The target was an HPt domain-containing protein from Leptospira.

Target sequence: MYFHLNLTLALKYKNRFCFFIQAFKDVLNRRNVYRKVAFLNAKIGNTLGEVVDMLVDWNRLDSLKQSDDDDEIAWLKEMVESLLTNMEIRIKNIVRFAEEKKDVELQAELHQTKGVSANFGLEDLRTLVAEAEQFLKTGDQDRSYTLGLKTTVVWEQTRDELKKKFGIF

Starting minibinder sequence: MTENEKEFYSLMDQMKDVADKIKAAGGNDKELIAEFTSLRRQASAIVLFHPQEKRQKEYDEFLAKVAQ

A model of the two together, with the target as the first chain:
Amino acid sequence: MYFHLNLTLALKYKNRFCFFIQAFKDVLNRRNVYRKVAFLNAKIGNTLGEVVDMLVDWNRLDSLKQSDDDDEIAWLKEMVESLLTNMEIRIKNIVRFAEEKKDVELQAELHQTKGVSANFGLEDLRTLVAEAEQFLKTGDQDRSYTLGLKTTVVWEQTRDELKKKFGIF
Amino acid sequence: MTENEKEFYSLMDQMKDVADKIKAAGGNDKELIAEFTSLRRQASAIVLFHPQEKRQKEYDEFLAKVAQ
């Protein structure tokens, strides 16, 4: 999906400047170009303090619907409600395994949380747990534990945005 | 094989059977389409909450093929 949209735009607009202009207009819809701007800002040190919209990739989350029928909208909300329950359990497990230094269990939970986060477009959480998993795999356990403990704050911020978007209180 | 894996592949087999029936009926049978939608939602929930790279790729390819 993501690659197919970019390829279609590139094929339609054979001029690099025209392609850039169309991709820039797509920023208003919070697409791939908005992520690239946020990534560049992270390299200069401002992204985590300024870009709330990168907590959730709303285009990715919306893409879980096969249509805009009322039944699909209701199904997506049901899936988000299940996500809130599922993720509370996973974050508690990550924190516990990091505190107890249970590396095998921690790696498994980080990996699963990364997958669930990717599926729902939870970009800040996905990035955090991916980095924590990578440190654990490469033997830097202390950094993995530190990042694992930070998942609580990132999840709380993400959870609040999801609740606001879907009217869950 | 885990229970989630057994359930997922059973759902895919059922989805294929229903998709074949939809096509044989001309593509407009509301009851068959509702059955397919119910199966798809069940299979999607497994993929979303129990991520596994191979299974997710198989599912995405299956859905694209059925949509043809």

All structures and binding effects described here were computed, and none was measured.

Step 1 made His50Arg/Pro51Arg in the binder, and predicted binding was far weaker than for the starting design. In the loop after helix 2, Pro51 had rested against target Gln112, Gly115 and Val116, with a backbone hydrogen bond to Gln112, which His50 only grazed. The variant could not be placed reliably. Two long, charged side chains may have fitted poorly where a compact ring had sat.

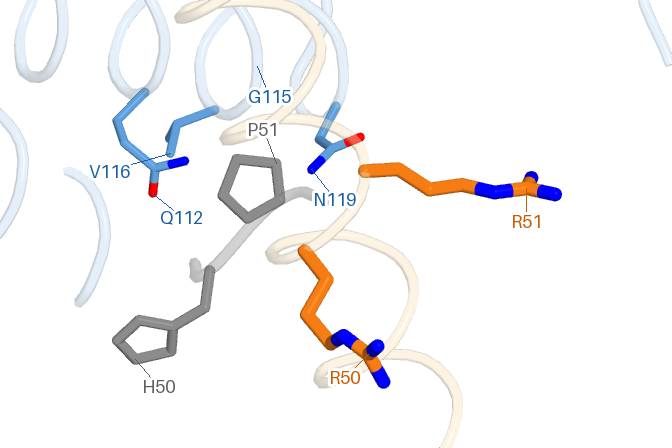
His50Arg/Pro51Arg laid onto the earlier pose, with old side chains gray, new ones orange, and target Gln112, Gly115, Val116 and Asn119 blue. Dashes in these pictures mark polar contacts in a single prediction; the description keeps to bonds found in a majority of the models.

Step 2 tried Arg41Leu/Gln56Thr, which ranked lower than the start. On binder helix 2, Arg41 had touched target Asp71 and Trp75 and formed a salt bridge with Glu72; leucine kept only Trp75. On helix 3, threonine lost Gln56's hydrogen bond to target Asn119. The shifted pose brought binder Leu48 against Trp75, apparently too little to offset the lost polar contacts.

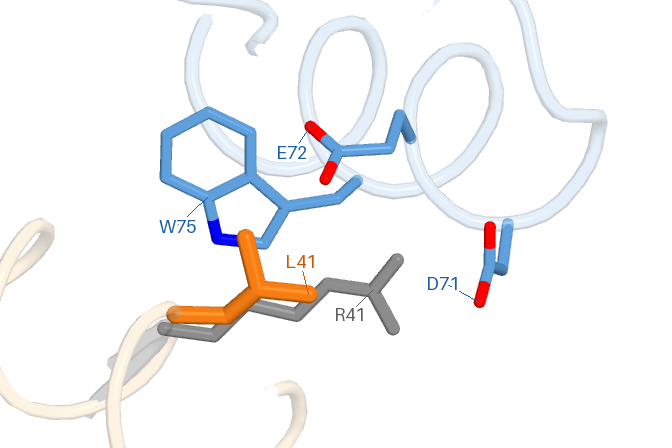
Arg41Leu beside target Asp71, Glu72 and Trp75.

With Leu48Lys/Phe49Arg in step 3, predicted affinity fell sharply. At the end of binder helix 2, Leu48 had nestled against target Leu64, Asn119 and Phe120, and Phe49 against Met79, Ser82, Leu83, Asn86 and Phe120. No dependable pose emerged, probably because burying charges in this largely hydrophobic patch was costly.

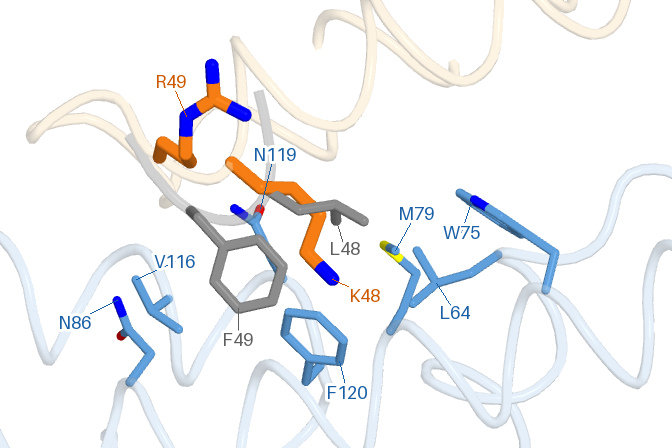
Leu48Lys/Phe49Arg laid onto the earlier pose, near target Leu64, Met79, Asn119 and Phe120.

Step 4, Arg41Trp/Pro51Thr, ranked far lower. Tryptophan stayed against target Asp71 and Trp75 and exchanged the Glu72 salt bridge for a hydrogen bond. Threonine lost proline's contacts and merely brushed target Asn119. As the pose shifted, binder Glu53 reached target Ala118, while binder Phe49 lost its backbone hydrogen bond to target Arg90. An unseated loop was a plausible cause, though neither mutation was tested alone.

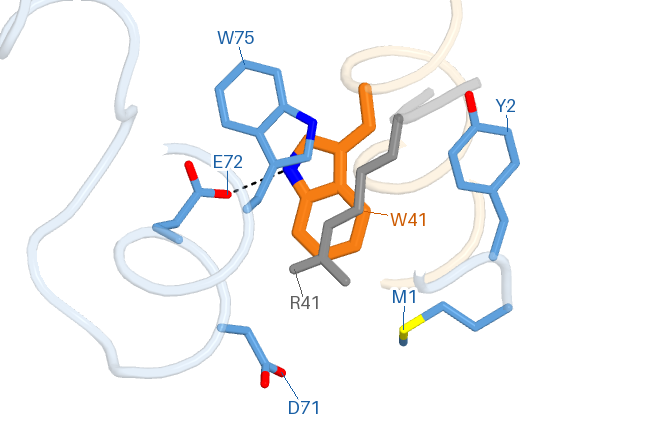
Arg41Trp with target Asp71, Glu72 and Trp75.

Step 5 introduced Arg41Tyr/Phe49Tyr, and predicted binding was much weaker. Binder Tyr41 hydrogen-bonded to target Glu72 and lay against Trp75. Binder Tyr49 kept phenylalanine's packing and added hydrogen bonds to the backbone of target Met79 and Leu83, but the pose moved and the Arg90 bond disappeared. The new bonds may not have repaid the cost of accommodating a hydroxyl there.

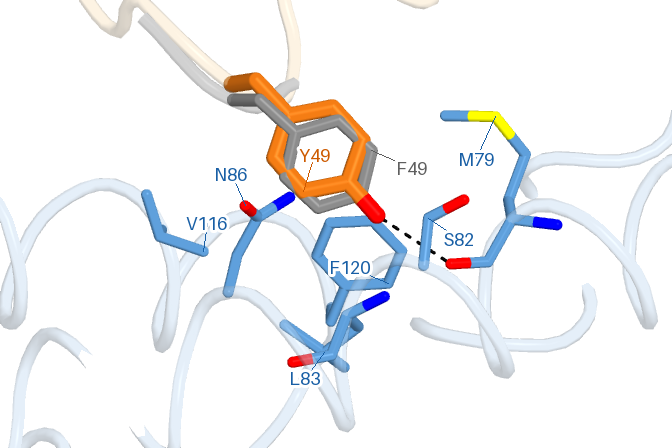
Phe49Tyr among target Met79, Ser82, Leu83, Asn86 and Phe120.

Step 6 made Glu3Asp/Asp20Ala, and predicted affinity rose, so both mutations were carried forward in a new running best. They shortened one acidic side chain and removed another on binder helix 1. Neither position held a steady target contact before or after. The pose shifted, but the contacts did not explain the gain.

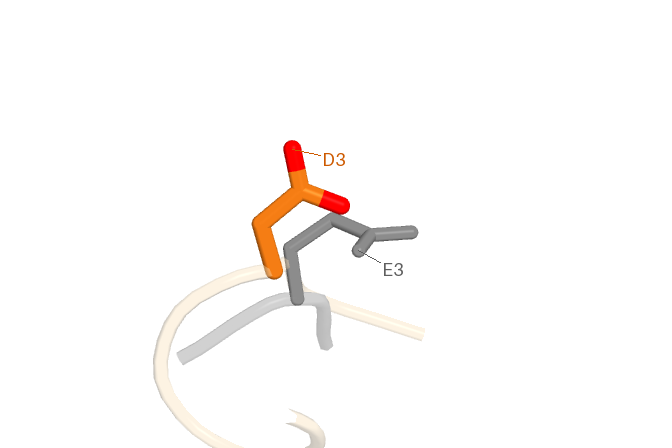
Glu3Asp, with no target residue close enough to draw.

Step 7 added Phe49Tyr/Gln56Lys and ranked far below the running best. Tyrosine again bonded to the backbone of target Met79 and Leu83, this time keeping the Arg90 bond but losing Asn86. Lysine gave up the bond to target Asn119 and sat near the like charge of target Arg60. In the shifted pose, binder Arg41 left target Asp71 and binder Ser44 left target Trp75. The hydroxyl, charge repulsion or both could have been responsible.

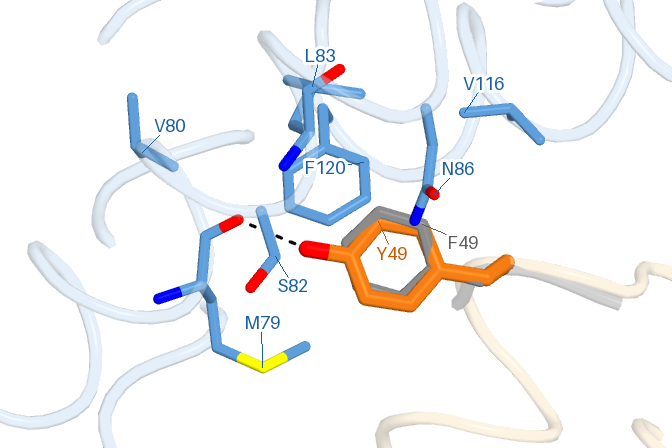
Phe49Tyr with target Met79, Val80, Leu83 and Phe120.

In step 8, Thr37Asp/Arg40Leu lowered predicted affinity greatly. On binder helix 2, Arg40 had leaned on target Gln66 and formed a salt bridge with Glu72, which Thr37 skimmed. Afterwards, Asp37 paired with target Arg16, Leu40 met target Tyr13 and Arg16, and the helix lost contacts with Asp71, Trp75 and Met79. Making this face more negative probably disfavored its seat beside the target's acidic residues.

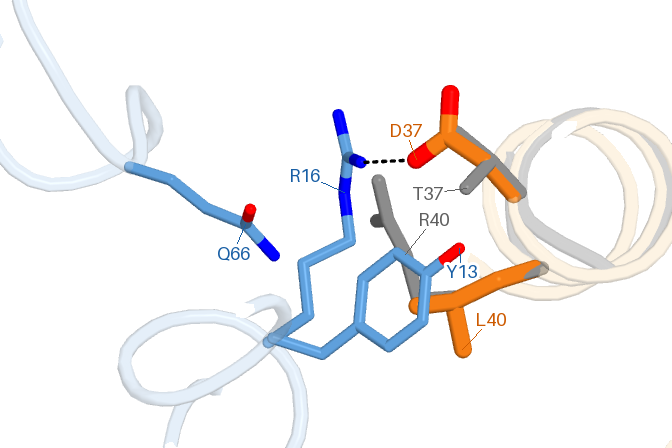
Thr37Asp/Arg40Leu, with the old binder laid onto the new pose, near target Tyr13, Arg16 and Gln66.

Step 9 tested Val47Glu/Phe49Arg, giving far weaker predicted binding. Binder Val47 had made a backbone hydrogen bond to target Asn119, while Phe49 covered the patch around target Met79, Leu83 and Phe120. The variant's placement was uncertain, but trading an aromatic ring for a charge likely suited that surface poorly. Glutamate's share could not be separated.

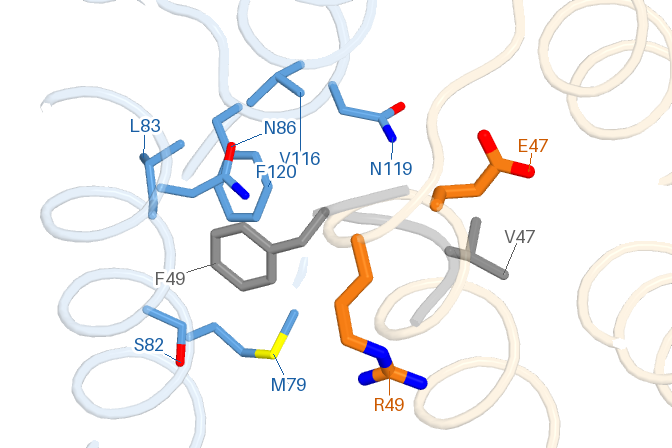
Val47Glu/Phe49Arg near target Met79, Leu83, Asn119 and Phe120.

Leu48Glu/Gln56Leu followed in step 10 and ranked much lower. Glutamate put a charge where leucine had met target Leu64 and Phe120, and binder Leu56 could not supply glutamine's side-chain hydrogen bond to target Asn119. No trustworthy pose was found. Together with step 3, this suggested that binder position 48 tolerated neither sign of charge.

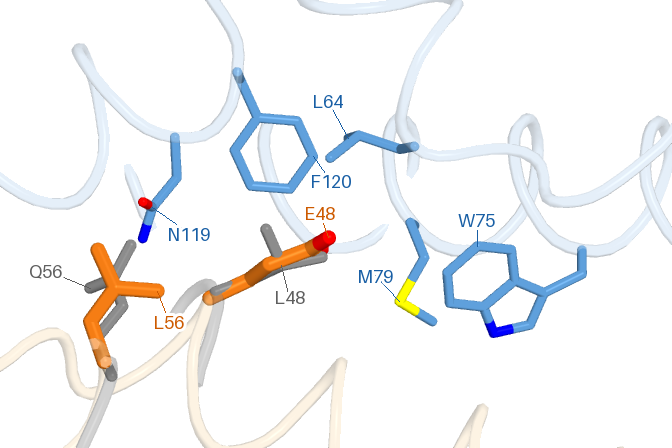
Leu48Glu/Gln56Leu laid onto the earlier pose, near target Leu64, Trp75, Asn119 and Phe120.

Step 11 made Asn4Tyr/Arg41His; predicted binding was stronger, and the variant became the running best. Binder position 4, on helix 1, had no lasting target contact in either form. Arg41 had by then formed salt bridges with both target Asp71 and Glu72. Histidine gave these up but hydrogen-bonded to Glu72, stayed against Trp75 and gained a backbone hydrogen bond to it. The shifted pose also brought binder Leu48 onto Trp75. A compact polar ring may have seated the helix better, although a contribution from Tyr4 was not excluded.

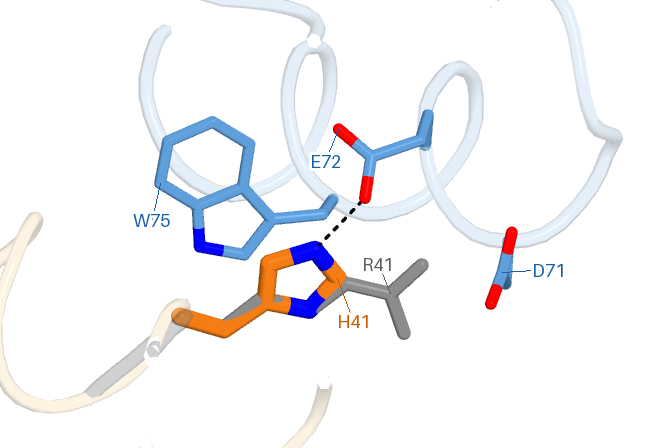
Arg41His, with the old binder laid onto the new pose, beside target Asp71, Glu72 and Trp75.

In step 12, Arg55Leu/Gln56Lys left predicted affinity about unchanged and was not kept. On binder helix 3, Arg55 had no stable target contact, and Gln56 by then only grazed target Asn119. Neither replacement engaged the target, so there seemed to be little to lose.

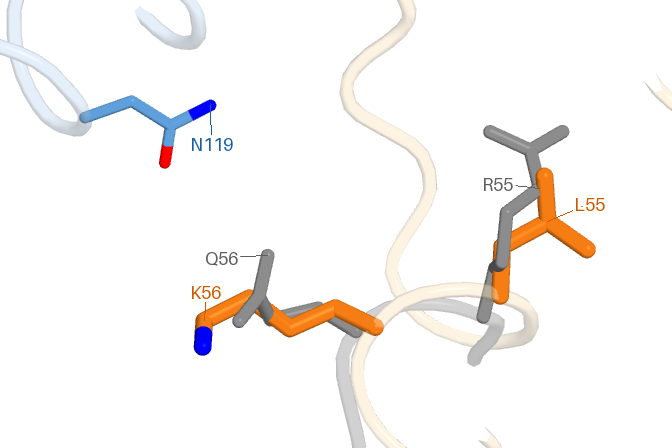
Arg55Leu/Gln56Lys with target Asn119.

Step 13 brought Phe36Leu/Leu48Lys, and predicted affinity dropped steeply. Binder Phe36, on helix 2, had no regular target partner, whereas Leu48 was surrounded by target Leu64, Trp75, Met79, Asn119 and Phe120. The complex could not be modelled reliably. A charge in that hydrophobic site was again the likely cause, though Phe36Leu might have disturbed the binder itself.

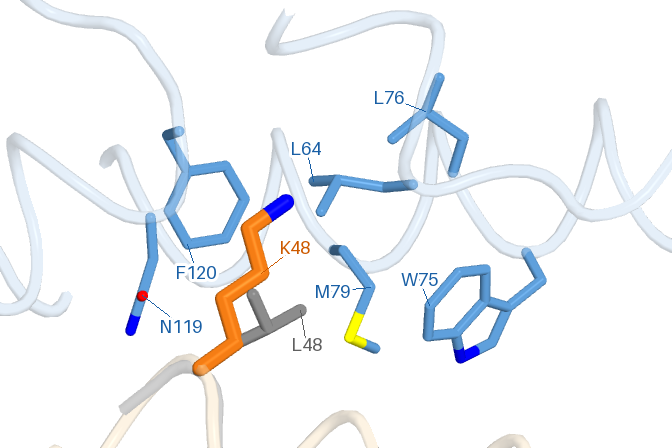
Leu48Lys laid onto the earlier pose, among target Leu64, Trp75, Leu76, Met79 and Phe120.

Step 14, Arg55Leu/Tyr59Leu, ranked about level with the running best, which stayed in place. Neither of these binder helix 3 positions held the target before or after. A shift in pose separated binder Phe49 from target Met79 and broke Pro51's backbone bond to target Gln112, at no evident cost.

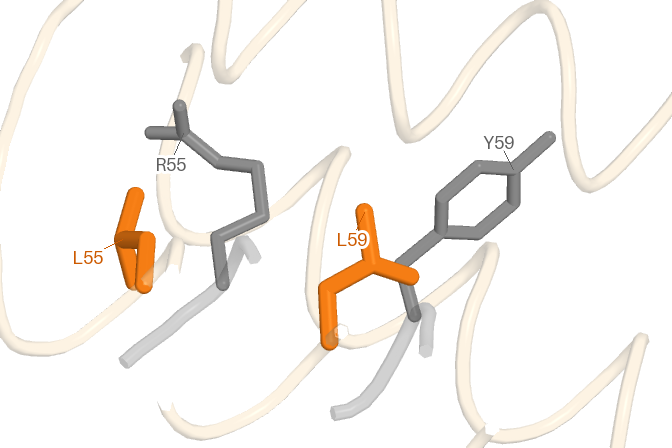
Arg55Leu/Tyr59Leu, with no target residue near enough to show.

With Thr37Ser/Pro51Ile in step 15, predicted binding was far weaker. The binder adopted a different pose. Position 37 went from skimming target Asp71 and Glu72 to hydrogen-bonding with Asp124 and Thr127, and position 51 left target Gln112, Gly115 and Val116 for Lys36. As in steps 1 and 4, the loop may have depended on proline's rigid shape.

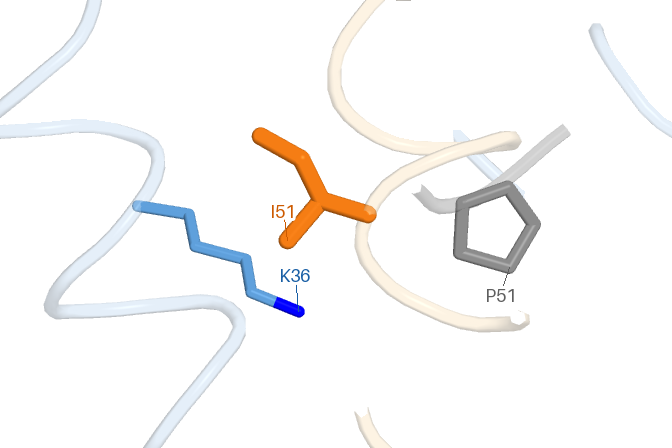
Pro51Ile, with the old binder laid onto the new pose, beside target Lys36.

Step 16 tried Gly27Tyr/Arg40Trp, which ranked far lower. Tryptophan could not reproduce binder Arg40's salt bridge with target Glu72, and no convincing pose resulted. Binder Gly27 had no steady target contact, but replacing a loop glycine can strain a fold, so either mutation could have mattered.

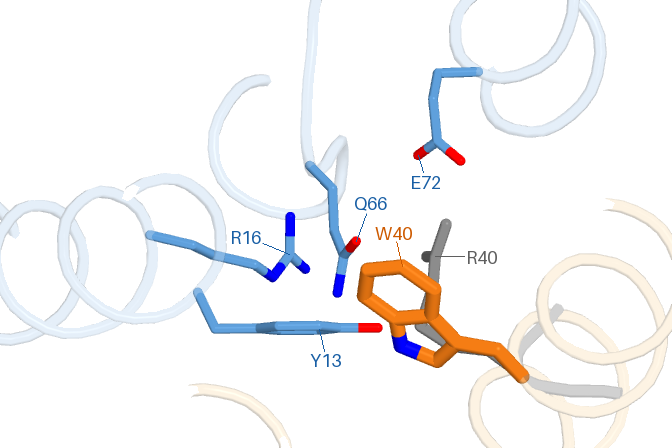
Arg40Trp laid onto the earlier pose, near target Tyr13, Arg16, Gln66 and Glu72.

The best design overall came from step 11 and carried Glu3Asp/Asn4Tyr/Asp20Ala/Arg41His. It ranked higher than the start, and its interface was predicted with confidence.

Final sequence: MTDYEKEFYSLMDQMKDVAAKIKAAGGNDKELIAEFTSLRHQASAIVLFHPQEKRQKEYDEFLAKVAQ

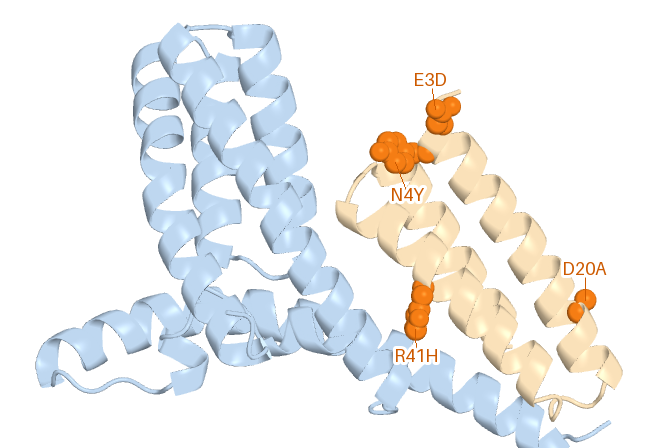
The final complex, with the target pale blue, the binder pale orange and side chains that differ from the start as orange spheres.

The predictions favored an interface carried by binder helix 2 and the following loop, although paired mutations left each single-residue preference an inference. Hydrophobic Leu48 and Phe49 covered target Leu64, Trp75, Met79, Leu83 and Phe120, with small Ser44 and Ala45 alongside. Backbone hydrogen bonds tied binder positions 47 to 49 to target Asn119 and Arg90, and rigid Pro51 fitted against target Gln112, Gly115 and Val116. Near target Glu72, the favored binder residues were a positive Arg40 and a compact, hydrogen-bonding His41. The predictions argued against charges at binder position 48 or 49, tyrosine at 49, replacing Pro51 and hydrophobic substitutes for Arg40, while the helix 3 mutations brought no gain.